# Side-chain choices in a minibinder for a CheW-like domain

The target is a CheW-like domain-containing protein from Candidatus Marinimicrobia.

Target sequence: MPHHAGNFDRTNTANSKESGLVQLVCFKLSQEDFGVDIHRVQEINRRVTVTRIPQSAAFVEGVIDLRGKIVPVIDLRRRFGFPVITEQSKESRIVVVETSKMTVGMIVDEVTEVLRLPTDSIKPTPELAQSDVEHQYILGVTNFPVARDEATGKTERLLIVLDMDQVFSKEEAKTLRELSEDLKS

Starting binder: PSKRAITVRDRDTDKVLARLIFDSAKGDRLTFESVELGGRDYLGVRVNDQEIYADDDEEIVFEPIPQ

Structure prediction before any mutation:
């Protein structure tokens, strides 16, 4: 009954305006559902040609020009160690987000919806064999209801909430910012 | 801020072509849909019962509401 975990803490939040809720833009990477705070999302672009930069880090696809601003584009599948499918689907998008360190574009397999959830329903990831690597990118996890999945019979799916401020180290962010500055005309 | 403007802008001119208001405080629902028409792909954005669409030359931008 994971969906009930967030409601038992709501005795004193009736007057909370935005502090008790979070809105997450949901997207898919491979078969997994991810979410990011809607207030970090600046735009969603489709089929934008990414200018590849030789000798950049493996997870960097290149850059895009957003109305005169050069924004690096990353492949989160490569960053997180997921298998990378080379063929881009028609549903693939670039989600442009603001982080504490920089603005970046993220290649995702599909953007689906915005979920409105109690903030306290997002729980820390359970400790697993390789949790240290996974935990640094993950703000938390939560379950959300879905239509019954014909293949699995499931009526809930796990949503992985990203901590966009932790996806890049300070050194990686510096390198990406310098790349963007060097490409300005 | 509980309200965000979801706008479709022309990539080249930056002109606003369409706009919906998303109000998280009212519990507005926001969904996305890929739509194919005449061999072209569009990204549809729905706020409750209203939809707007962006084609290849347009962008969907999340903006604060002007004060």
């Amino acid at each position: 009954m994971p969906h009930h975990a967030g409601n038992f803490d709501r005795t004193n939040t009736a007057n909370s305006k935005e502090s008790g809720l979070v809105q997450l833009v949901c997207f898919k990477l491979s078969q997994e559902d991810f979410g990011v705070d809607i207030h970090r999302v600046q735009e969603i672009n489709r089929r934008v040609t990414v200018t590849r930069i030789p000798q950049s880090a493996a997870f960097v696809e290149g850059v895009i020009d957003l109305r005169g601003k050069i924004v690096p584009v990353i492949d989160l599948r490569r960053r997180f160690g997921f298998p990378v499918i080379t063929e881009q689907s028609k549903e693939s998008r670039i989600v442009v987000v603001e982080t504490s360190k920089m603005t970046v574009g993220m290649i995702v397999d599909e953007v689906t919806e915005v979920l409105r959830l109690p903030t306290d329903s997002i729980k820390p990831t359970p400790e697993l064999a390789q949790s240290d690597v996974e935990h640094q990118y993950i703000l938390g996890v939560t379950n959300f209801p879905v239509a019954r999945d014909e293949a699995t019979g499931k009526t809930e799916r796990l949503l992985i909430v990203l901590d966009m401020d932790q996806v890049f180290s300070k050194e990686e962010a510096k390198t990406l910012r310098e790349l963007s500055e060097d490409l300005k005309s | 801020p509980s309200k965000r403007a979801i706008t479709v802008r022309d990539r080249d001119t930056d002109k606003v072509l369409a706009r919906l208001i998303f109000d998280s405080a009212k519990g507005d629902r926001l969904t996305f849909e890929s739509v194919e028409l005449g061999g072209r792909d569009y990204l549809g954005v729905r706020v409750n019962d209203q939809e707007i669409y962006a084609d290849d030359d347009e962008e969907i931008v999340f903006e604060p509401i002007p004060q």

All structures here are computed, so every effect on binding is a prediction rather than a measurement.

## The target strand from Val111 to Arg116

Problem: Binder Phe32 rests against target Ile44, Val111, Thr112 and Glu113, and its backbone hydrogen-bonds to that of Thr112. What does Phe32Gln do?

Solution: Predicted affinity is far lower than for the starting binder, which remains the baseline. No reliable bound arrangement emerges. Polar glutamine probably cannot replace an aromatic ring on this largely nonpolar patch.

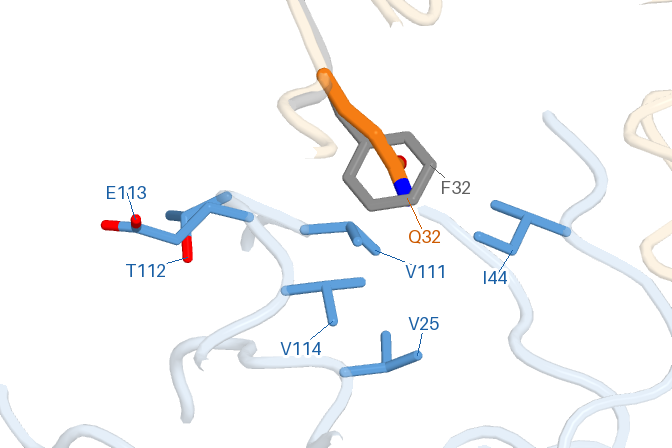
Phe32Gln laid onto the baseline pose, with the old side chain gray, the new one orange and target residues, including Ile44 and Val111, blue. Only one of the repeated predictions is pictured each time, with dashes for its possible hydrogen bonds; only those that persist from model to model count as bonds in the text.

Problem: Binder Ser24, in a loop, touches target Gln23 and makes a backbone hydrogen bond to target Arg116. How does Ser24Asp compare?

Solution: The prediction is about level, and serine stays. Aspartate keeps those contacts and adds a salt bridge to Arg116, but the binder shifts. Its Phe22 reaches target Gln23, while its Phe32 loses the backbone bond to target Thr112. These changes may cancel out.

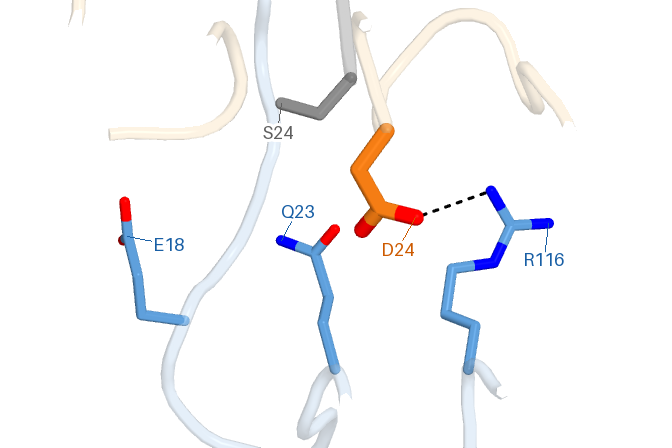
Ser24Asp with target Glu18, Gln23 and Arg116.

## The target strand around Ile44

Problem: Binder Ile60 pairs with target Ile44 through a backbone hydrogen bond. What follows from Ile60Glu?

Solution: A large predicted loss follows, and the candidate cannot be placed on the target with confidence. Isoleucine's branched, nonpolar side chain favors strands, so it may hold the backbone in shape for pairing better than glutamate does.

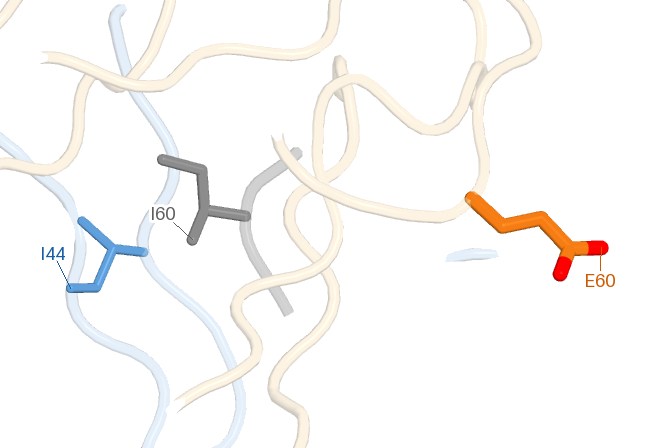
Ile60Glu laid onto the baseline pose beside target Ile44.

Problem: Binder Glu59 touches target Asn45, forms a salt bridge with target Arg67 and lies near target Glu43. What is the effect of Glu59Ser?

Solution: This candidate comes out far ahead in the prediction and becomes the baseline. Serine hydrogen-bonds to Glu43, Asn45 and Arg67. Binder Arg11 gains contacts with target Asn45 and Leu66, and binder Asp41 with target Lys90. A small, neutral hydroxyl likely suits this mixed-charge site because it removes the repulsion from Glu43 while still engaging Arg67.

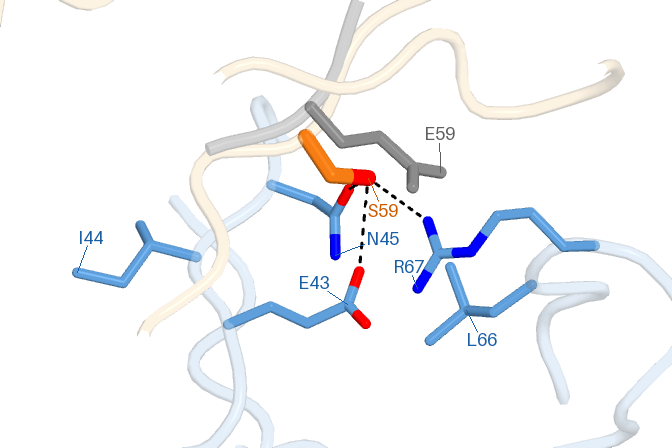
Glu59Ser with target Glu43, Asn45 and Arg67.

## Near target Arg46, Arg67 and Arg93

Problem: Binder Tyr42, in a strand, only grazes target Arg93. How does Tyr42Asp fare?

Solution: The predicted effect is strongly negative. Aspartate also grazes Arg93, and binder Asp41 loses a salt bridge to target Lys90. The direct contacts hardly explain so large a drop; tyrosine may support the binder's own fold.

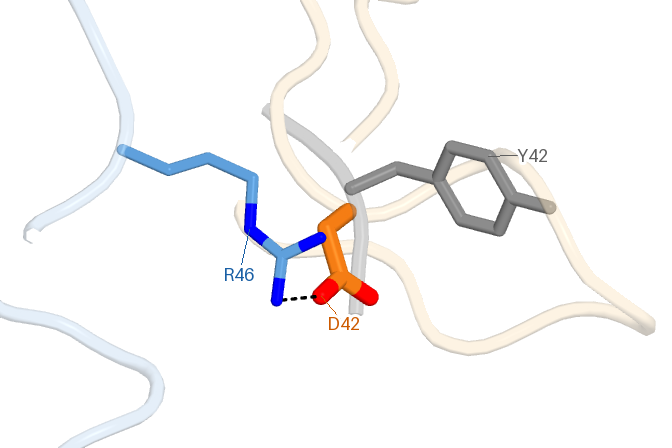
Tyr42Asp with target Arg46.

Problem: Binder Leu43 lies against target Ile44 and Arg93. What happens with Leu43Tyr?

Solution: Predicted affinity is essentially unchanged, so leucine is retained. Tyrosine keeps the same partners and also reaches target Arg46. There seems to be room for a ring, though leucine may already cover the useful surface.

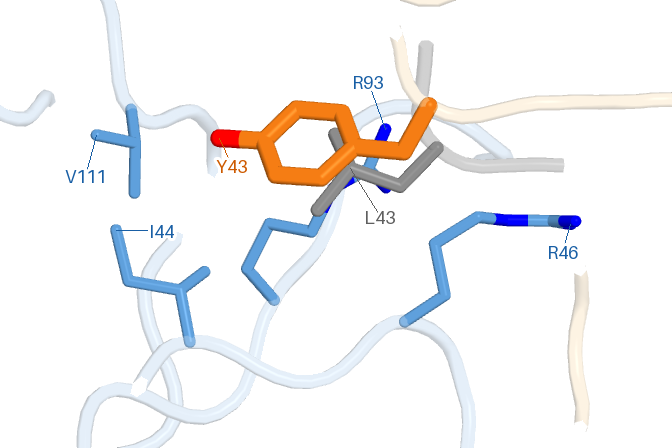
Leu43Tyr among target Ile44, Arg46, Arg93 and Val111.

Problem: Back at binder Tyr42, with its glancing contact to target Arg93, what does Tyr42Glu do?

Solution: It comes out behind in the prediction. Glutamate likewise only brushes Arg93, and binder Asp41 no longer rests against target Lys90. Both acidic swaps may unsettle this strand, with aspartate, the poorer strand former, costing more.

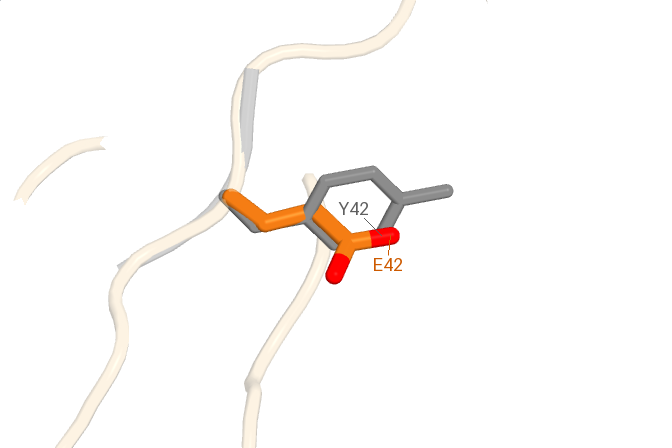
Tyr42Glu, with no target residue close enough to draw.

Problem: Binder Asp10 makes only marginal contact with target Arg67. Does Asp10Glu change the prediction?

Solution: Hardly at all, and aspartate stays. Glutamate carries the same charge and, despite its length, remains at the fringe of Arg67, which probably explains the tie.

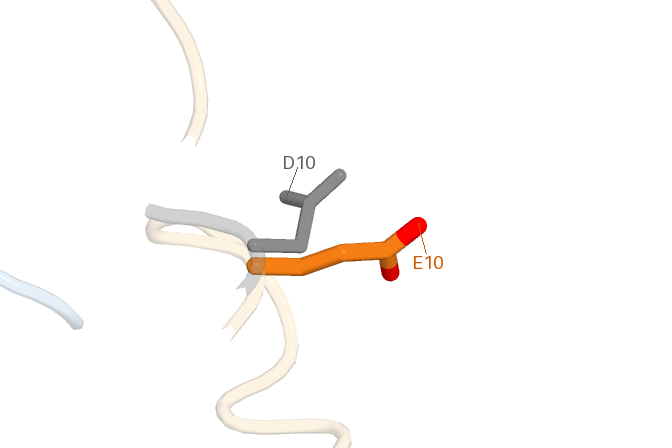
Asp10Glu, with no target residue within drawing range.

## Target Ile38 and its surroundings

Problem: Binder Phe62 nestles among target Ile38, Val41, Gln42 and Ile44, pairing its backbone with that of Gln42. How does Phe62Trp compare?

Solution: Predicted affinity is much lower. Tryptophan retains the backbone bond and touches Ile38 and Ile44, but loses the close fit against Val41 and Gln42. Binder Ser59 also loses its hydrogen bond to target Arg67. The larger ring is probably a poor match for this pocket.

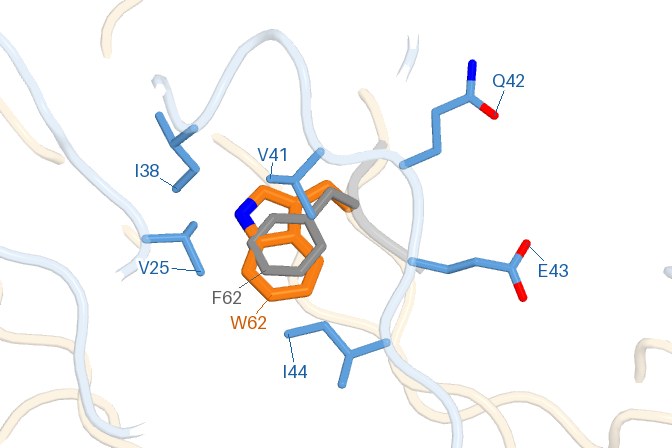
Phe62Trp among target Ile38, Val41, Gln42 and Ile44.

Problem: Binder Phe22 leans on target Ile38. What comes of Phe22Tyr?

Solution: The swap brings a predicted gain and joins Ser59 in the baseline. Tyrosine still leans on Ile38, so the contacts do not explain the gain. Its hydroxyl may suit a partly exposed position.

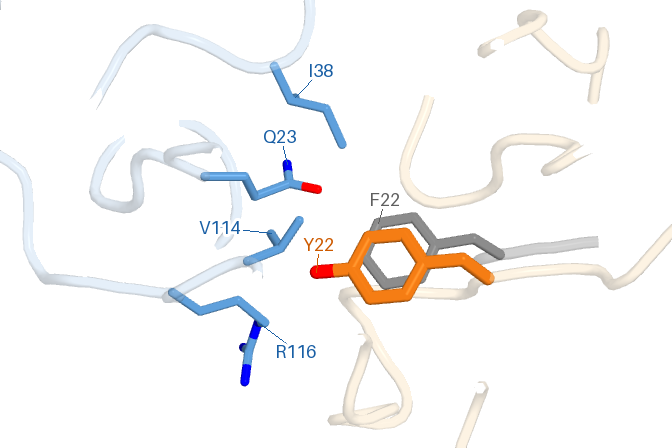
Phe22Tyr with target Gln23, Ile38, Val114 and Arg116.

Problem: In this baseline, binder Arg4 touches target Ile38. What does Arg4Phe do?

Solution: Predicted affinity is higher, and Phe4 is carried forward. The ring contacts both Ile38 and His39 in a target helix. It likely covers this surface better than a flexible, charged arginine.

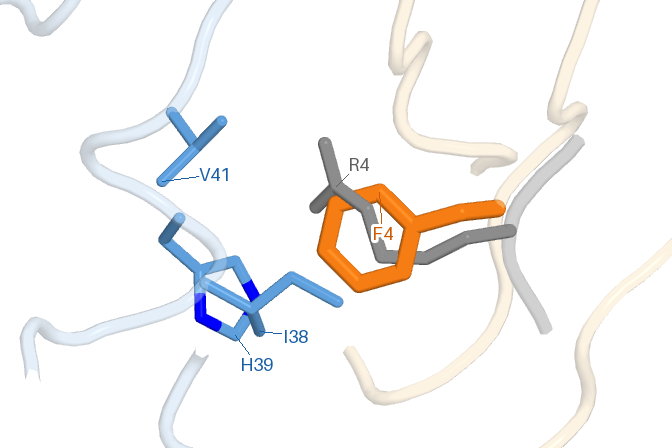
Arg4Phe with target Ile38, His39 and Val41.

Problem: Binder Ser24 now hydrogen-bonds through its side chain to target Gln23 and Arg116. How does Ser24Ala fare?

Solution: The candidate roughly ties in the prediction and is not adopted. Alanine gives up the hydroxyl's bonds but still touches Gln23 and keeps the backbone bond to Arg116. Elsewhere, binder Asp41 moves its salt bridge from target Lys90 to Arg46, and binder Arg11 leaves target Val48. The hydroxyl appears dispensable.

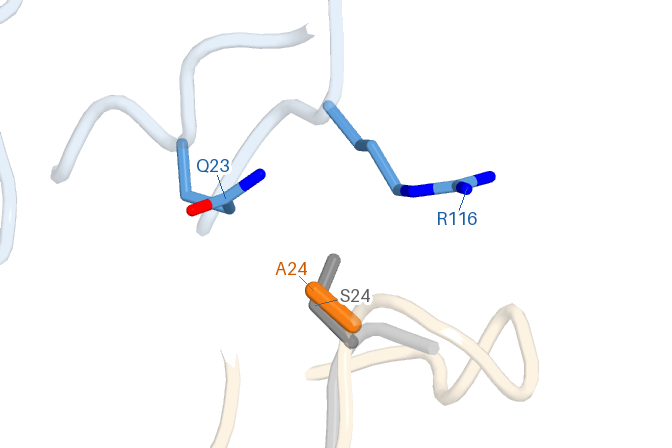
Ser24Ala with target Gln23 and Arg116.

Problem: Binder Tyr22 sits against target Ile38. What is the effect of Tyr22Ile?

Solution: The predicted effect is negative, so tyrosine remains. Isoleucine finds no lasting contact with the target, and binder Asp41 loses contacts with target Arg46 and Lys90. The shorter side chain apparently cannot span the gap that either aromatic ring crosses.

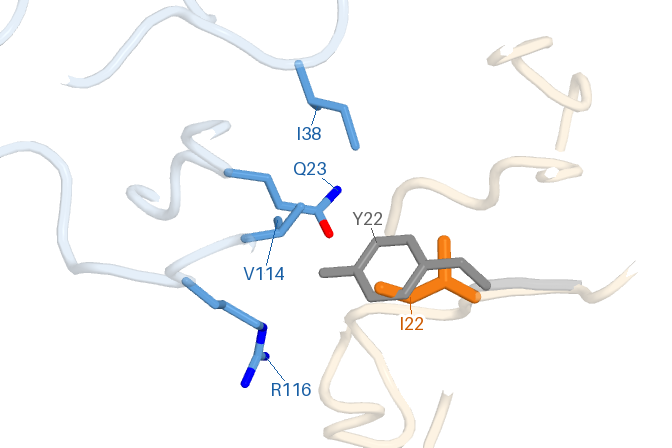
Tyr22Ile with target Gln23, Ile38, Val114 and Arg116.

## Beside target Glu43 and Arg67

Problem: Binder Val61 only skims target Gln42, Glu43 and Arg67. What happens with Val61Lys?

Solution: There is no clear predicted change, and valine stays. Lysine lies along Glu43 but brings its positive charge near Arg67. Binder Arg11 and Tyr22 gain contacts, while binder Leu43 and Ser59 lose some. Favorable and unfavorable changes plausibly balance.

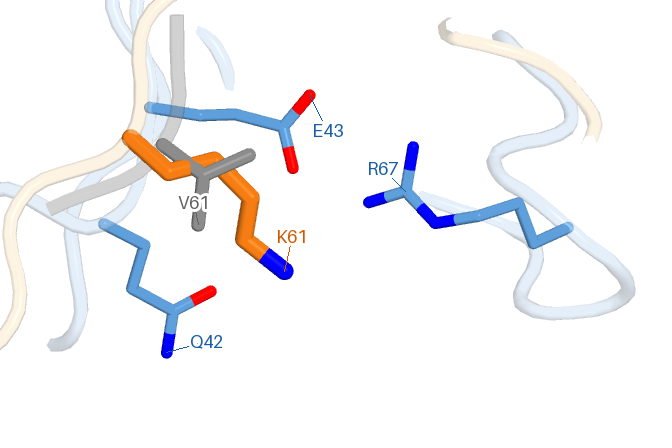
Val61Lys with target Gln42, Glu43 and Arg67.

Problem: Given the same light contacts at binder Val61, how does Val61Met compare?

Solution: Predicted affinity is about the same, leaving the baseline in place. Methionine settles against target Glu43 and Arg67, and binder Asp41 trades a backbone bond to target Arg46 for a salt bridge. Added contact on this polar surface seems to be worth little.

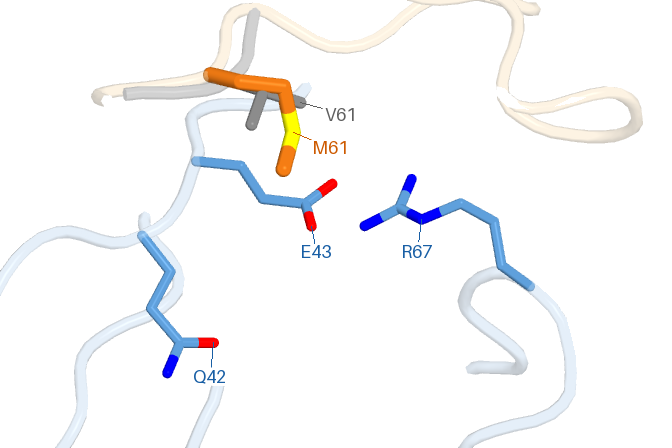
Val61Met with target Gln42, Glu43 and Arg67.

## The whole interface

The best candidate combines Arg4Phe, Phe22Tyr and Glu59Ser. It comes out far ahead of the starting binder in the prediction, with a confidently modelled interface.

Final binder: PSKFAITVRDRDTDKVLARLIYDSAKGDRLTFESVELGGRDYLGVRVNDQEIYADDDESIVFEPIPQ

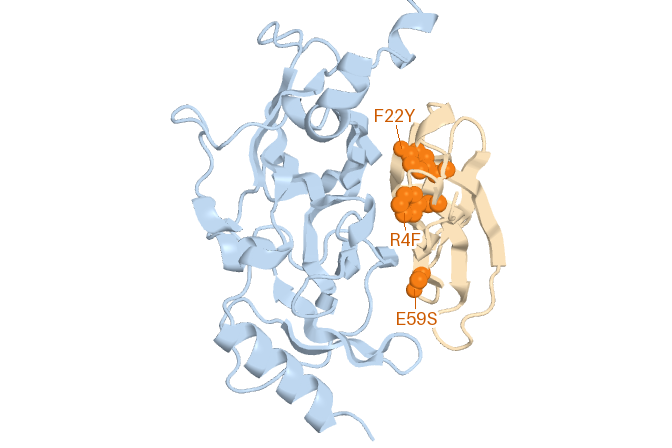
The final complex, with the target pale blue, the binder pale orange and side chains that differ from the start as orange spheres.

The predictions favor a binder that pairs its backbone with the target's strands: binder Leu30 and Phe32 with target Val114 and Thr112, and binder Ile60 and Phe62 with target Ile44 and Gln42. They favor phenylalanine at binder positions 32 and 62, both against target Ile44, and aromatic cover for target Ile38 from binder Phe4 and Tyr22. At binder position 59, between opposite target charges, they prefer a small, neutral hydrogen-bonding side chain to glutamate.

On the binder, the predictions argue against glutamine at 32, a bulkier ring at 62, isoleucine at 22, and acidic replacements for Tyr42 or Ile60, even though those side chains make little contact with the target. Binder positions 10, 24, 43 and 61 tolerate the swaps tried, but none of those swaps brings a clear predicted gain.